The binder covers a surface of strands, loops and short helical turns on a surface-adhesin E family protein from Psychrobacter. It is an 84-residue minibinder that meets this target mainly through its helix and its fourth strand.

Target sequence: MKKLIVSVFVSLIAVSASATDWLYIDTDKLGVDNYIDAHSVRVVDQNAQIVTAFIKMRGIEKSKLKIENKTIDSSSIKFSYDCRNENSKSLSSIFYDANGAVIHSDNNAGQFNSIHPGTSHYLNMYSACAIAGFKDISNLL

Starting binder sequence: MEKEELLEVKEYLLKKPSGKSAIVQIRTYKVGDGIKQEVYIIAYSAEGEIIGKMKFTSDELPEPDFDIEFLLLNMAQQSAQRLI

Folding the sequences together gives this model.
Amino acid sequence: MKKLIVSVFVSLIAVSASATDWLYIDTDKLGVDNYIDAHSVRVVDQNAQIVTAFIKMRGIEKSKLKIENKTIDSSSIKFSYDCRNENSKSLSSIFYDANGAVIHSDNNAGQFNSIHPGTSHYLNMYSACAIAGFKDISNLL
Amino acid sequence: MEKEELLEVKEYLLKKPSGKSAIVQIRTYKVGDGIKQEVYIIAYSAEGEIIGKMKFTSDELPEPDFDIEFLLLNMAQQSAQRLI
Repeated sequence: MKKLIVSVFVSLIAVSASATDWLYIDTDKLGVDNYIDAHSVRVVDQNAQIVTAFIKMRGIEKSKLKIENKTIDSSSIKFSYDCRNENSKSLSSIFYDANGAVIHSDNNAGQFNSIHPGTSHYLNMYSACAIAGFKDISNLL
Repeated sequence: MEKEELLEVKEYLLKKPSGKSAIVQIRTYKVGDGIKQEVYIIAYSAEGEIIGKMKFTSDELPEPDFDIEFLLLNMAQQSAQRLI
């Protein structure tokens, strides 16, 4: 009993401290899983309510997106979110194939676009904004 | 050989202070019972000369999907910014 409790406790702590920086947000209609690195959330402009965060997506191959005839399997993307106006801009991105090899990366910022309600991207923005304190976390249902 | 019918074109303009610019088009086609999306990027010098082109495609989807379209748009805009 005590050894099992200690083992479970240590495993949970270790996972929380080192391996669980990626918090699950949502799985979209095509089965793509979305995660946020909660520790990456930064407030860039308090008054304008602009934050940045890293989002991981896995299972992108279900969308059949290709770059140079290579299928994208997963990505890590840094977004800038305008929490007040509810739009987002990509700041940097890395895309991986099924073997984990980088097939595309881009550090050029895009531009802000409105986020369609009812998407995983909307929930990604809402989560980053809630972690930053600009949105009510209790509405994440 | 299935016929591709153009359903929609969405267009986005990107500009830099240098005067360089890019156009991003997301084109949606009907293919069989589903859709296919293609993204075109054309970059221009301040003088209006074409300085770059890129294209992304998706395979057939059963219906339009805003999560996929948003990802395509983000990739395209980052690529367009790199070209200008």

All structures and effects on binding here are computed, and only experiments could confirm them. Each design is made from the incumbent, the best design so far, and ranked against it.

Asn74, in the binder's helix, rests against the target's Ser90 and hydrogen bonds to it. What happens with arginine in place of Asn74?

Prediction: The design ranks far lower, and no reliable bound arrangement emerges. A long, charged side chain probably cannot fit where the compact amide sits.

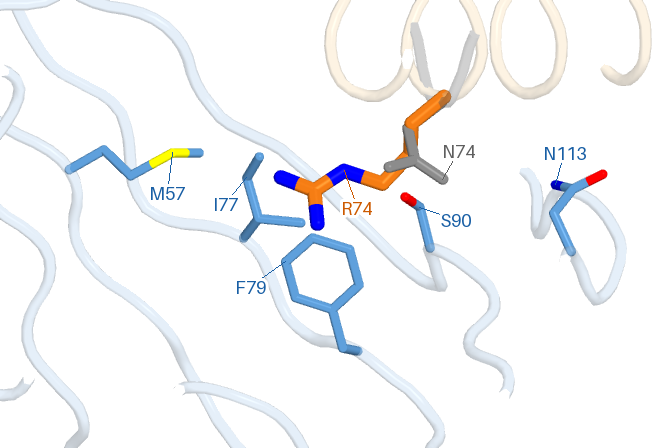
Arginine (orange) in place of Asn74 (gray), overlaid on the incumbent's pose, with target residues including Ile77, Phe79 and Ser90 in blue. In every panel, a dashed line is a polar contact in that particular model; some don't hold up in repeat predictions, and the text doesn't count them.

The binder's loop residue Asp65 lies against target Leu30. Its helix residue Asp67 touches target Thr119 and hydrogen bonds to the backbone of Ser120 and His121, close to the negative Asp28. How does a design fare with tyrosine in place of Asp65 and arginine in place of Asp67?

Prediction: It ranks far lower, with the binder's placement uncertain. Arginine might complement the target's Asp28, but its side chain cannot accept hydrogen bonds as aspartate does. That may be the cost, though the tyrosine could also be responsible.

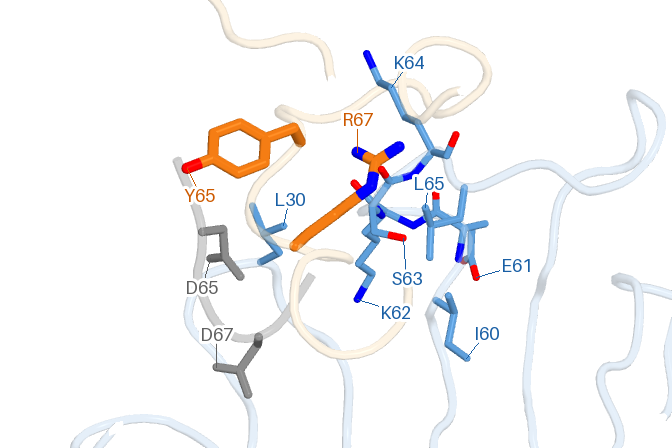
Tyrosine in place of Asp65 and arginine in place of Asp67, overlaid on the incumbent's pose, with target Leu30 and Ile60 through Leu65.

Leu61, on the binder's fourth strand, grazes target Leu30 and Ser63, while Arg82 in the helix forms a salt bridge with target Asp106 and leans on Asn108. What follows from valine in place of Leu61 and methionine in place of Arg82?

Prediction: The pair ranks far lower and yields no dependable complex. Loss of the salt bridge is a plausible cause, but the two changes cannot be separated here.

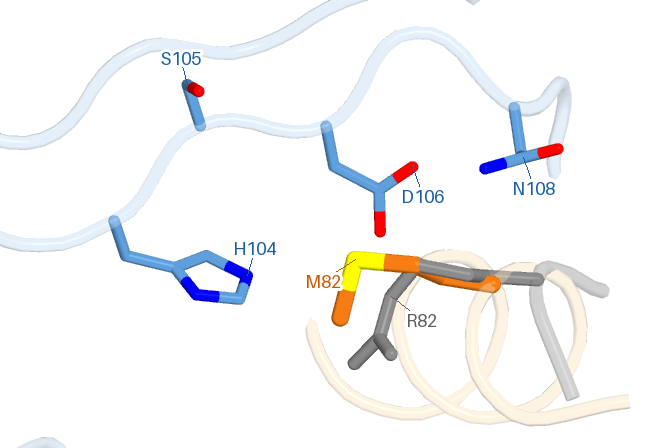
Methionine in place of Arg82, near target His104, Asp106 and Asn108.

At the helix position that hydrogen bonds to target Ser90, what is the effect of threonine in place of Asn74?

Prediction: This design ranks lower. Threonine touches target Ile77 and gives up Ser90, and the binder's Asp67 loses some contact with target His121. With arginine also ranking lower, the site seems to suit the particular reach and shape of asparagine.

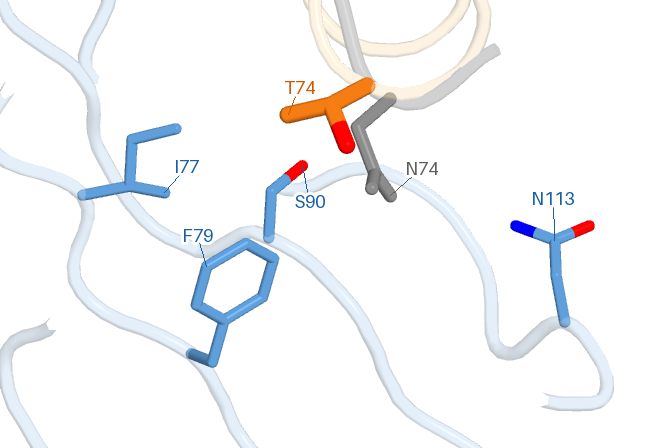
Threonine in place of Asn74, with target Ile77, Phe79, Ser90 and Asn113.

At the start of the helix, Phe66 sits against target His116, and Asp67 bonds to the backbone of target Ser120 and His121. What about tyrosine in place of Phe66 with glutamate in place of Asp67?

Prediction: Together they rank lower. Tyrosine keeps the His116 contact. Glutamate trades the bond to the His121 backbone for one to its side chain and presses against target Asp28. Its extra length may disturb the local geometry, although neither change is tested alone.

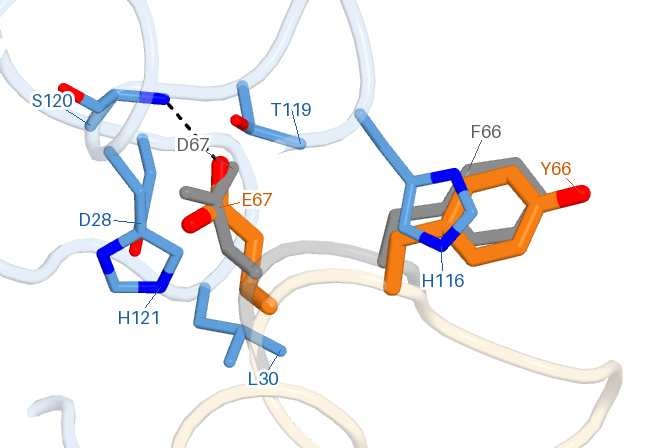
Tyrosine in place of Phe66 and glutamate in place of Asp67, near target Asp28, His116, Ser120 and His121.

The helix residue Arg82 pairs with target Asp106 and touches Asn108. Where does a design rank with leucine in place of Arg82?

Prediction: Far lower, and the binder cannot be placed with confidence. This change stands alone, so position 82 matters in its own right. Neither leucine nor the earlier methionine carries a charge, which suggests that the target's Asp106 needs a positive partner.

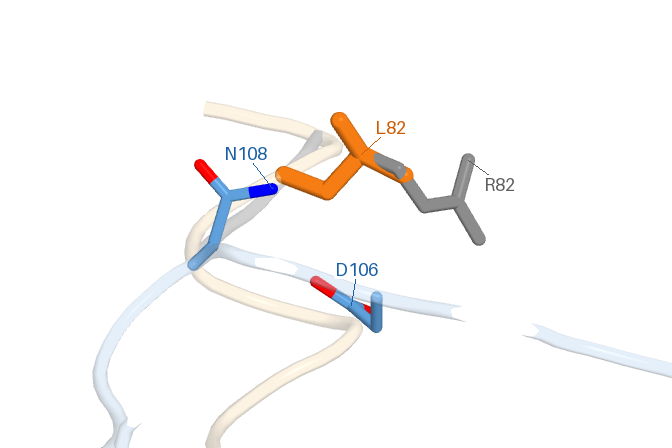
Leucine in place of Arg82, beside target Asp106 and Asn108.

Glu60, on the binder's fourth strand, makes only glancing contact with target Lys64. What comes of glycine in place of Glu60?

Prediction: The design ranks far higher and becomes the incumbent. Glycine itself only brushes target Ser63 and Lys64, but along the strand Phe56 now touches target Glu68, and the Thr57 backbone hydrogen bonds to that same residue. Some packing is lost, including that of Asp59 on target Lys64. Glycine permits backbone angles that other residues resist, which may let the strand settle better against the target's loop.

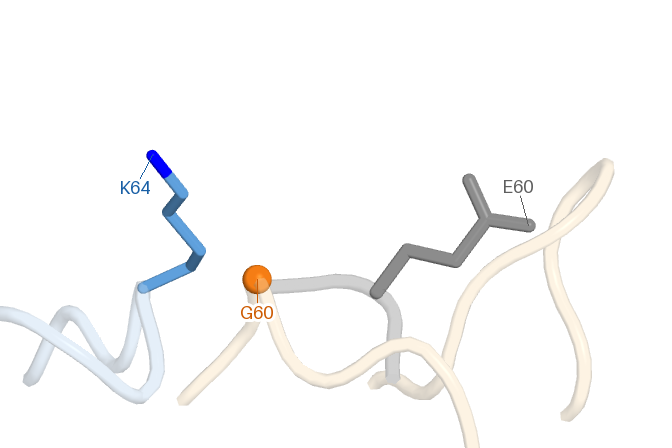
Glycine in place of Glu60, next to target Lys64.

Asp65 in the binder's loop contacts target Leu30, and Ile68 in the helix contacts target Leu30 and Leu65. How do serine in place of Asp65 and leucine in place of Ile68 compare?

Prediction: They rank higher, and both join Gly60 in the new incumbent. Serine stays against Leu30, while leucine makes only light contact. The binder's strand shifts partners: Thr57 pairs backbones with target Lys66 instead of Glu68, Ser58 bonds to the backbone of target Ser63, and Phe56 reaches target His104. This adjustment may underlie the gain, but neither change can be credited alone.

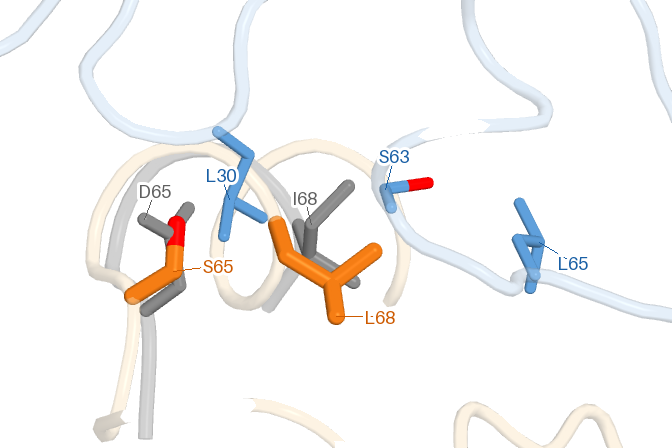
Serine in place of Asp65 and leucine in place of Ile68, with target Leu30, Ser63 and Leu65.

The strand residue Asp59 now only skims target Lys64, and the helix residue Gln81 skims the target loop from Asn108 to Gln111. What results from glutamate in place of both Asp59 and Gln81?

Prediction: The ranking is about level, so the incumbent stays. Each glutamate keeps the same faint contacts, suggesting that these positions are too peripheral for the added length or charge to matter much.

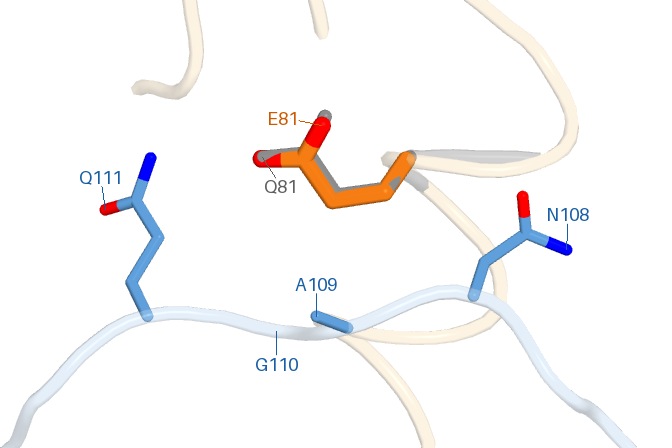
Glutamate in place of Gln81, along target Asn108 through Gln111.

The strand residue Leu61 now rests on target Leu30 and Ser63. Gln78 in the helix hydrogen bonds to target Ser90 and Ser93 and to the backbone of Asp106 and Asn108. What happens with arginine in place of Leu61 and phenylalanine in place of Gln78?

Prediction: The design ranks far lower, with no trustworthy model of the complex. A phenyl ring cannot make glutamine's hydrogen bonds, and arginine brings charge to a partly nonpolar contact, so either could be to blame.

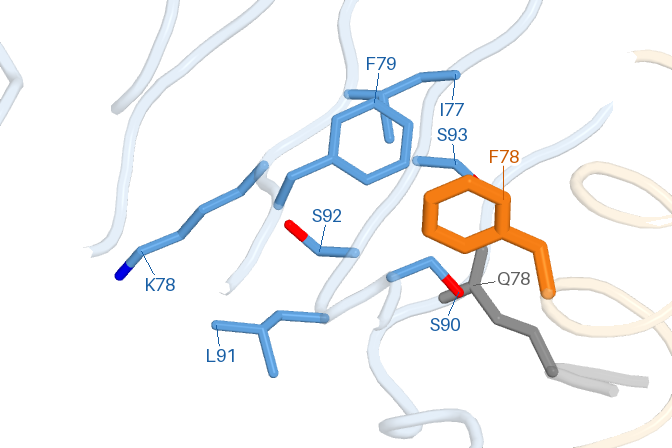
Phenylalanine in place of Gln78, near target Ile77, Phe79, Ser90 and Ser93.

Gln81 lies on the helix at the fringe of the target's Asn108 to Gln111 loop. What does glutamate in place of Gln81 do on its own?

Prediction: It ranks about the same and is not kept. Its contacts remain faint. The binder's Gln77 loses a hydrogen bond to the backbone of target Gln111, and Gln78 loses its bond to target Ser90, apparently at little cost.

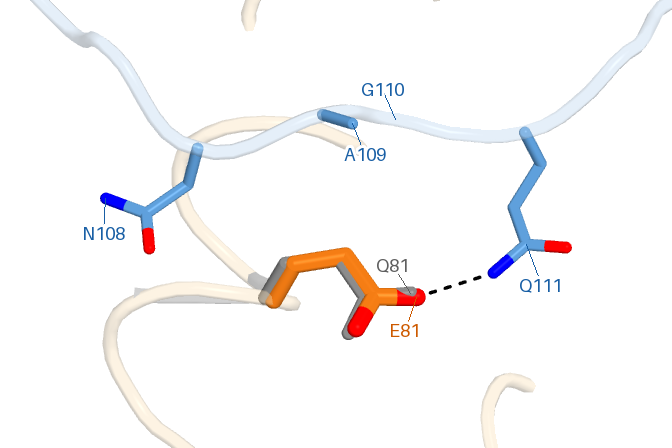
Glutamate in place of Gln81, with target Asn108, Ala109, Gly110 and Gln111.

The ring of Phe70, in the helix, lies against target Asn113, Ile115 and His121. How does glutamine in place of Phe70 fare?

Prediction: The design roughly ties with the incumbent, which stays. Glutamine keeps the His121 contact and hydrogen bonds to the backbone of target Ser114, perhaps making up for the lost ring packing.

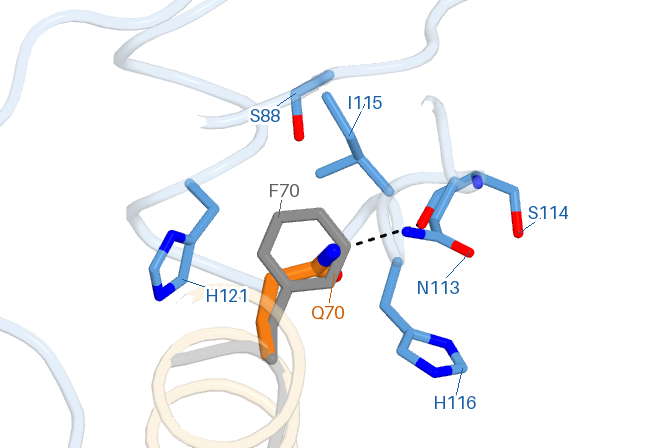
Glutamine in place of Phe70, among target Asn113, Ser114, Ile115 and His121.

At that same patch of target Asn113, Ile115 and His121, what about leucine in place of Phe70?

Prediction: The rank hardly moves, and phenylalanine is retained. Leucine still touches Ile115 and His121, though not Asn113. Taken with the glutamine result, this implies that the patch does not require an aromatic ring.

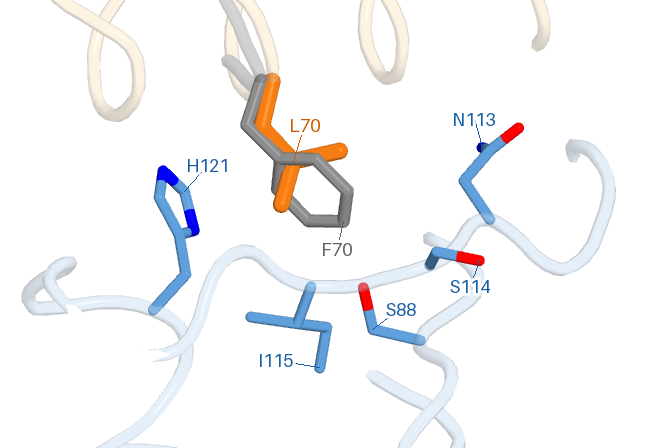
Leucine in place of Phe70, near target Asn113, Ile115 and His121.

Gly60, in the fourth strand, has only marginal contact with target Lys64. What is the effect of serine in place of Gly60?

Prediction: This design ranks far lower. Serine meets Lys64 just as lightly, but the binder's Ser58 loses its bond to the backbone of target Ser63, and Phe56 leaves target His104. Since both serine and glutamate trail glycine by a wide margin, backbone freedom or the absence of a side chain is a likelier explanation than charge.

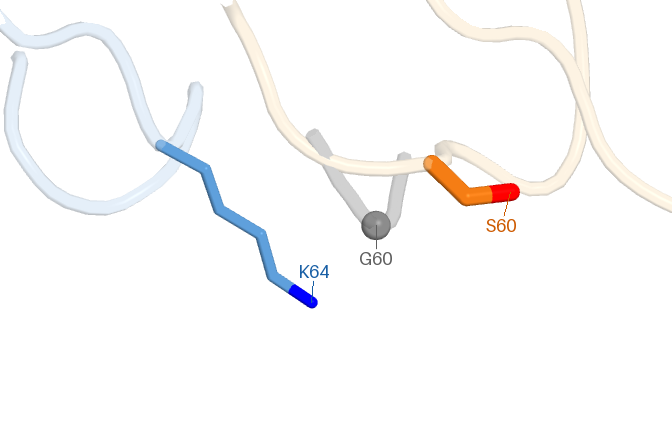
Serine in place of Gly60, next to target Lys64.

In the helix, Phe66 contacts target His116, and Phe70 contacts target Asn113, Ile115 and His121. Where does a design land with glutamate in place of Phe66 and glutamine in place of Phe70?

Prediction: About even with the incumbent, so neither change is carried forward. Glutamate only grazes target His116 and Thr119, while glutamine again touches His121 and bonds to the Ser114 backbone. This side of the interface appears to accept polar residues for both rings.

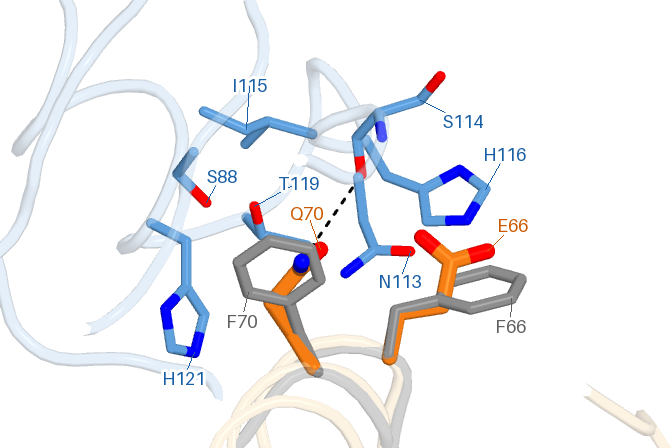
Glutamate in place of Phe66 and glutamine in place of Phe70, with target Ser114, His116, Thr119 and His121.

Val24, on the binder's second strand, has no lasting contact with the target, and Asp59 on the fourth just brushes target Lys64. What follows from isoleucine in place of Val24 and glutamate in place of Asp59?

Prediction: The ranking is essentially unchanged, and the incumbent holds. Isoleucine remains out of the interface, and glutamate brushes Lys64 in turn. Both changes preserve the side chain's character at positions that probably contribute little.

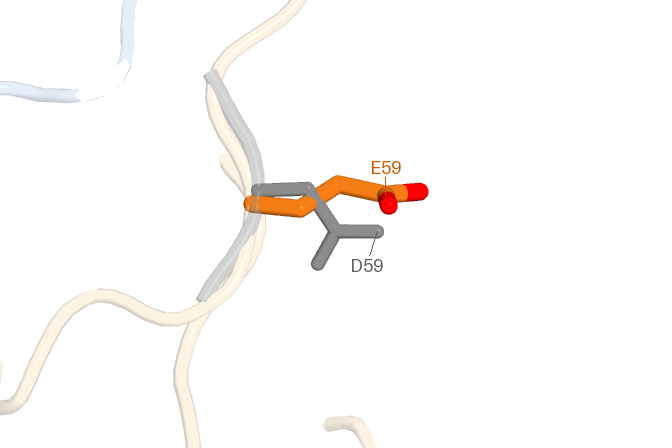
Glutamate in place of Asp59, with no target residue near enough to show.

Glu63, in the loop before the binder's helix, lightly touches target Lys29. How does methionine in place of Glu63 compare?

Prediction: It ranks lower. Methionine finds no steady partner, the binder's Phe56 leaves target Ile67 and His104 for Glu68, and Thr57 switches its backbone pairing from target Lys66 back to Glu68. A lost attraction to Lys29 may contribute, but so faint a contact does not clearly explain the shift.

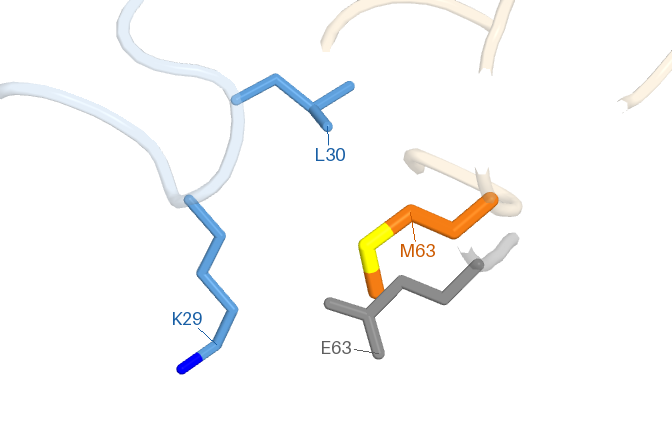
Methionine in place of Glu63, near target Lys29 and Leu30.

Leu61 sits at the end of the fourth strand, against target Leu30 and Ser63. What comes of phenylalanine in place of Leu61?

Prediction: The design ranks far lower, although the ring touches the same residues. The binder's Phe56 loses target His104 and Gln78 loses its bond to target Ser90, but each loss also occurs in designs that rank level, so the contacts leave the drop unexplained. Leucine's shape may matter, which would also fit the designs containing valine or arginine here.

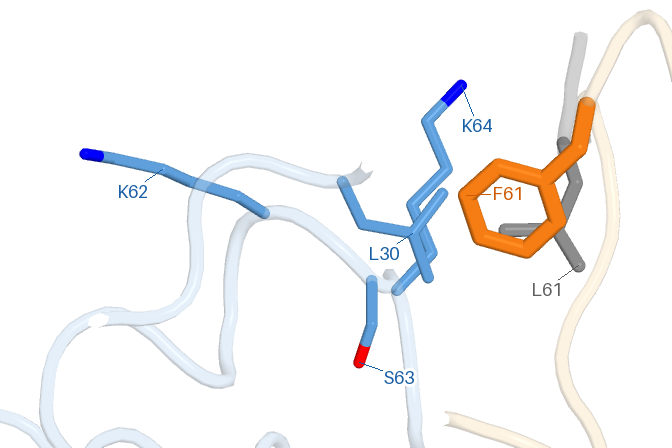
Phenylalanine in place of Leu61, with target Leu30, Lys62, Ser63 and Lys64.

In the helix, Asp67 hydrogen bonds with target Ser120 and His121 and touches Asp28 and Thr119, while Leu72 scarcely reaches target Leu65. What happens with serine in place of Asp67 and tryptophan in place of Leu72?

Prediction: The pair ranks far lower, and no convincing complex is found. Serine may be too short to stand in for aspartate, or tryptophan too bulky for its space; this design cannot tell the two apart.

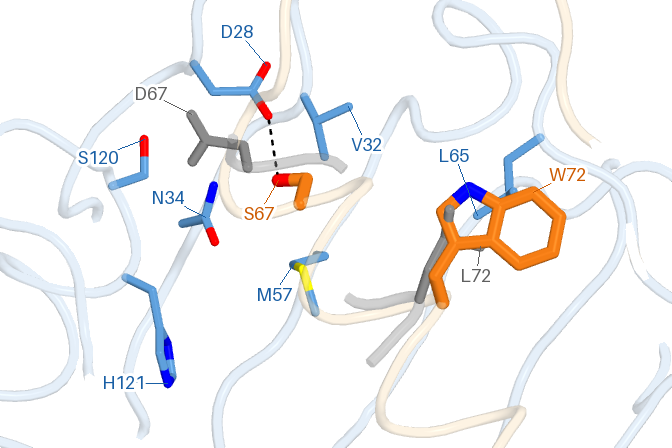
Serine in place of Asp67 and tryptophan in place of Leu72, near target Asp28, Leu65, Ser120 and His121.

The best design overall carries glycine in place of Glu60, serine in place of Asp65 and leucine in place of Ile68. It ranks far higher than the start, and its interface is predicted with confidence.

Final binder sequence: MEKEELLEVKEYLLKKPSGKSAIVQIRTYKVGDGIKQEVYIIAYSAEGEIIGKMKFTSDGLPEPSFDLEFLLLNMAQQSAQRLI

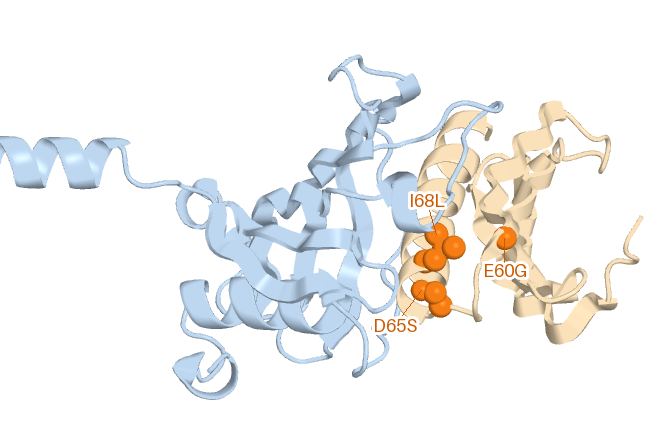
The whole final complex, with the target pale blue, the binder pale orange and the side chains that differ from the start as orange spheres.

Against this target, the predictions favor a helix with well-matched polar side chains: asparagine at 74 against target Ser90, and arginine at 82 paired with target Asp106. Glutamine at 78, bonded to the target's serines and backbone, and aspartate at 67, beside target Ser120 and His121, also look important, though they are only ever changed alongside another residue. The binder's Leu71 and Met75 supply nonpolar packing around target Met57, Leu65, Ile67 and Phe95, and remain untested.

Along the fourth strand, the predictions favor glycine at 60 and leucine at 61, with Phe56 against target Ile67 and the Thr57 backbone paired with target Lys66. Just beyond it, they prefer glutamate to methionine at 63, and serine at 65 together with leucine at 68. Binder positions 24, 59, 66, 70 and 81 tolerate the changes tried without gaining from them. The things to avoid are a side chain at 60, an aromatic ring at 61, a long or branched replacement at 74, and loss of the positive charge at 82.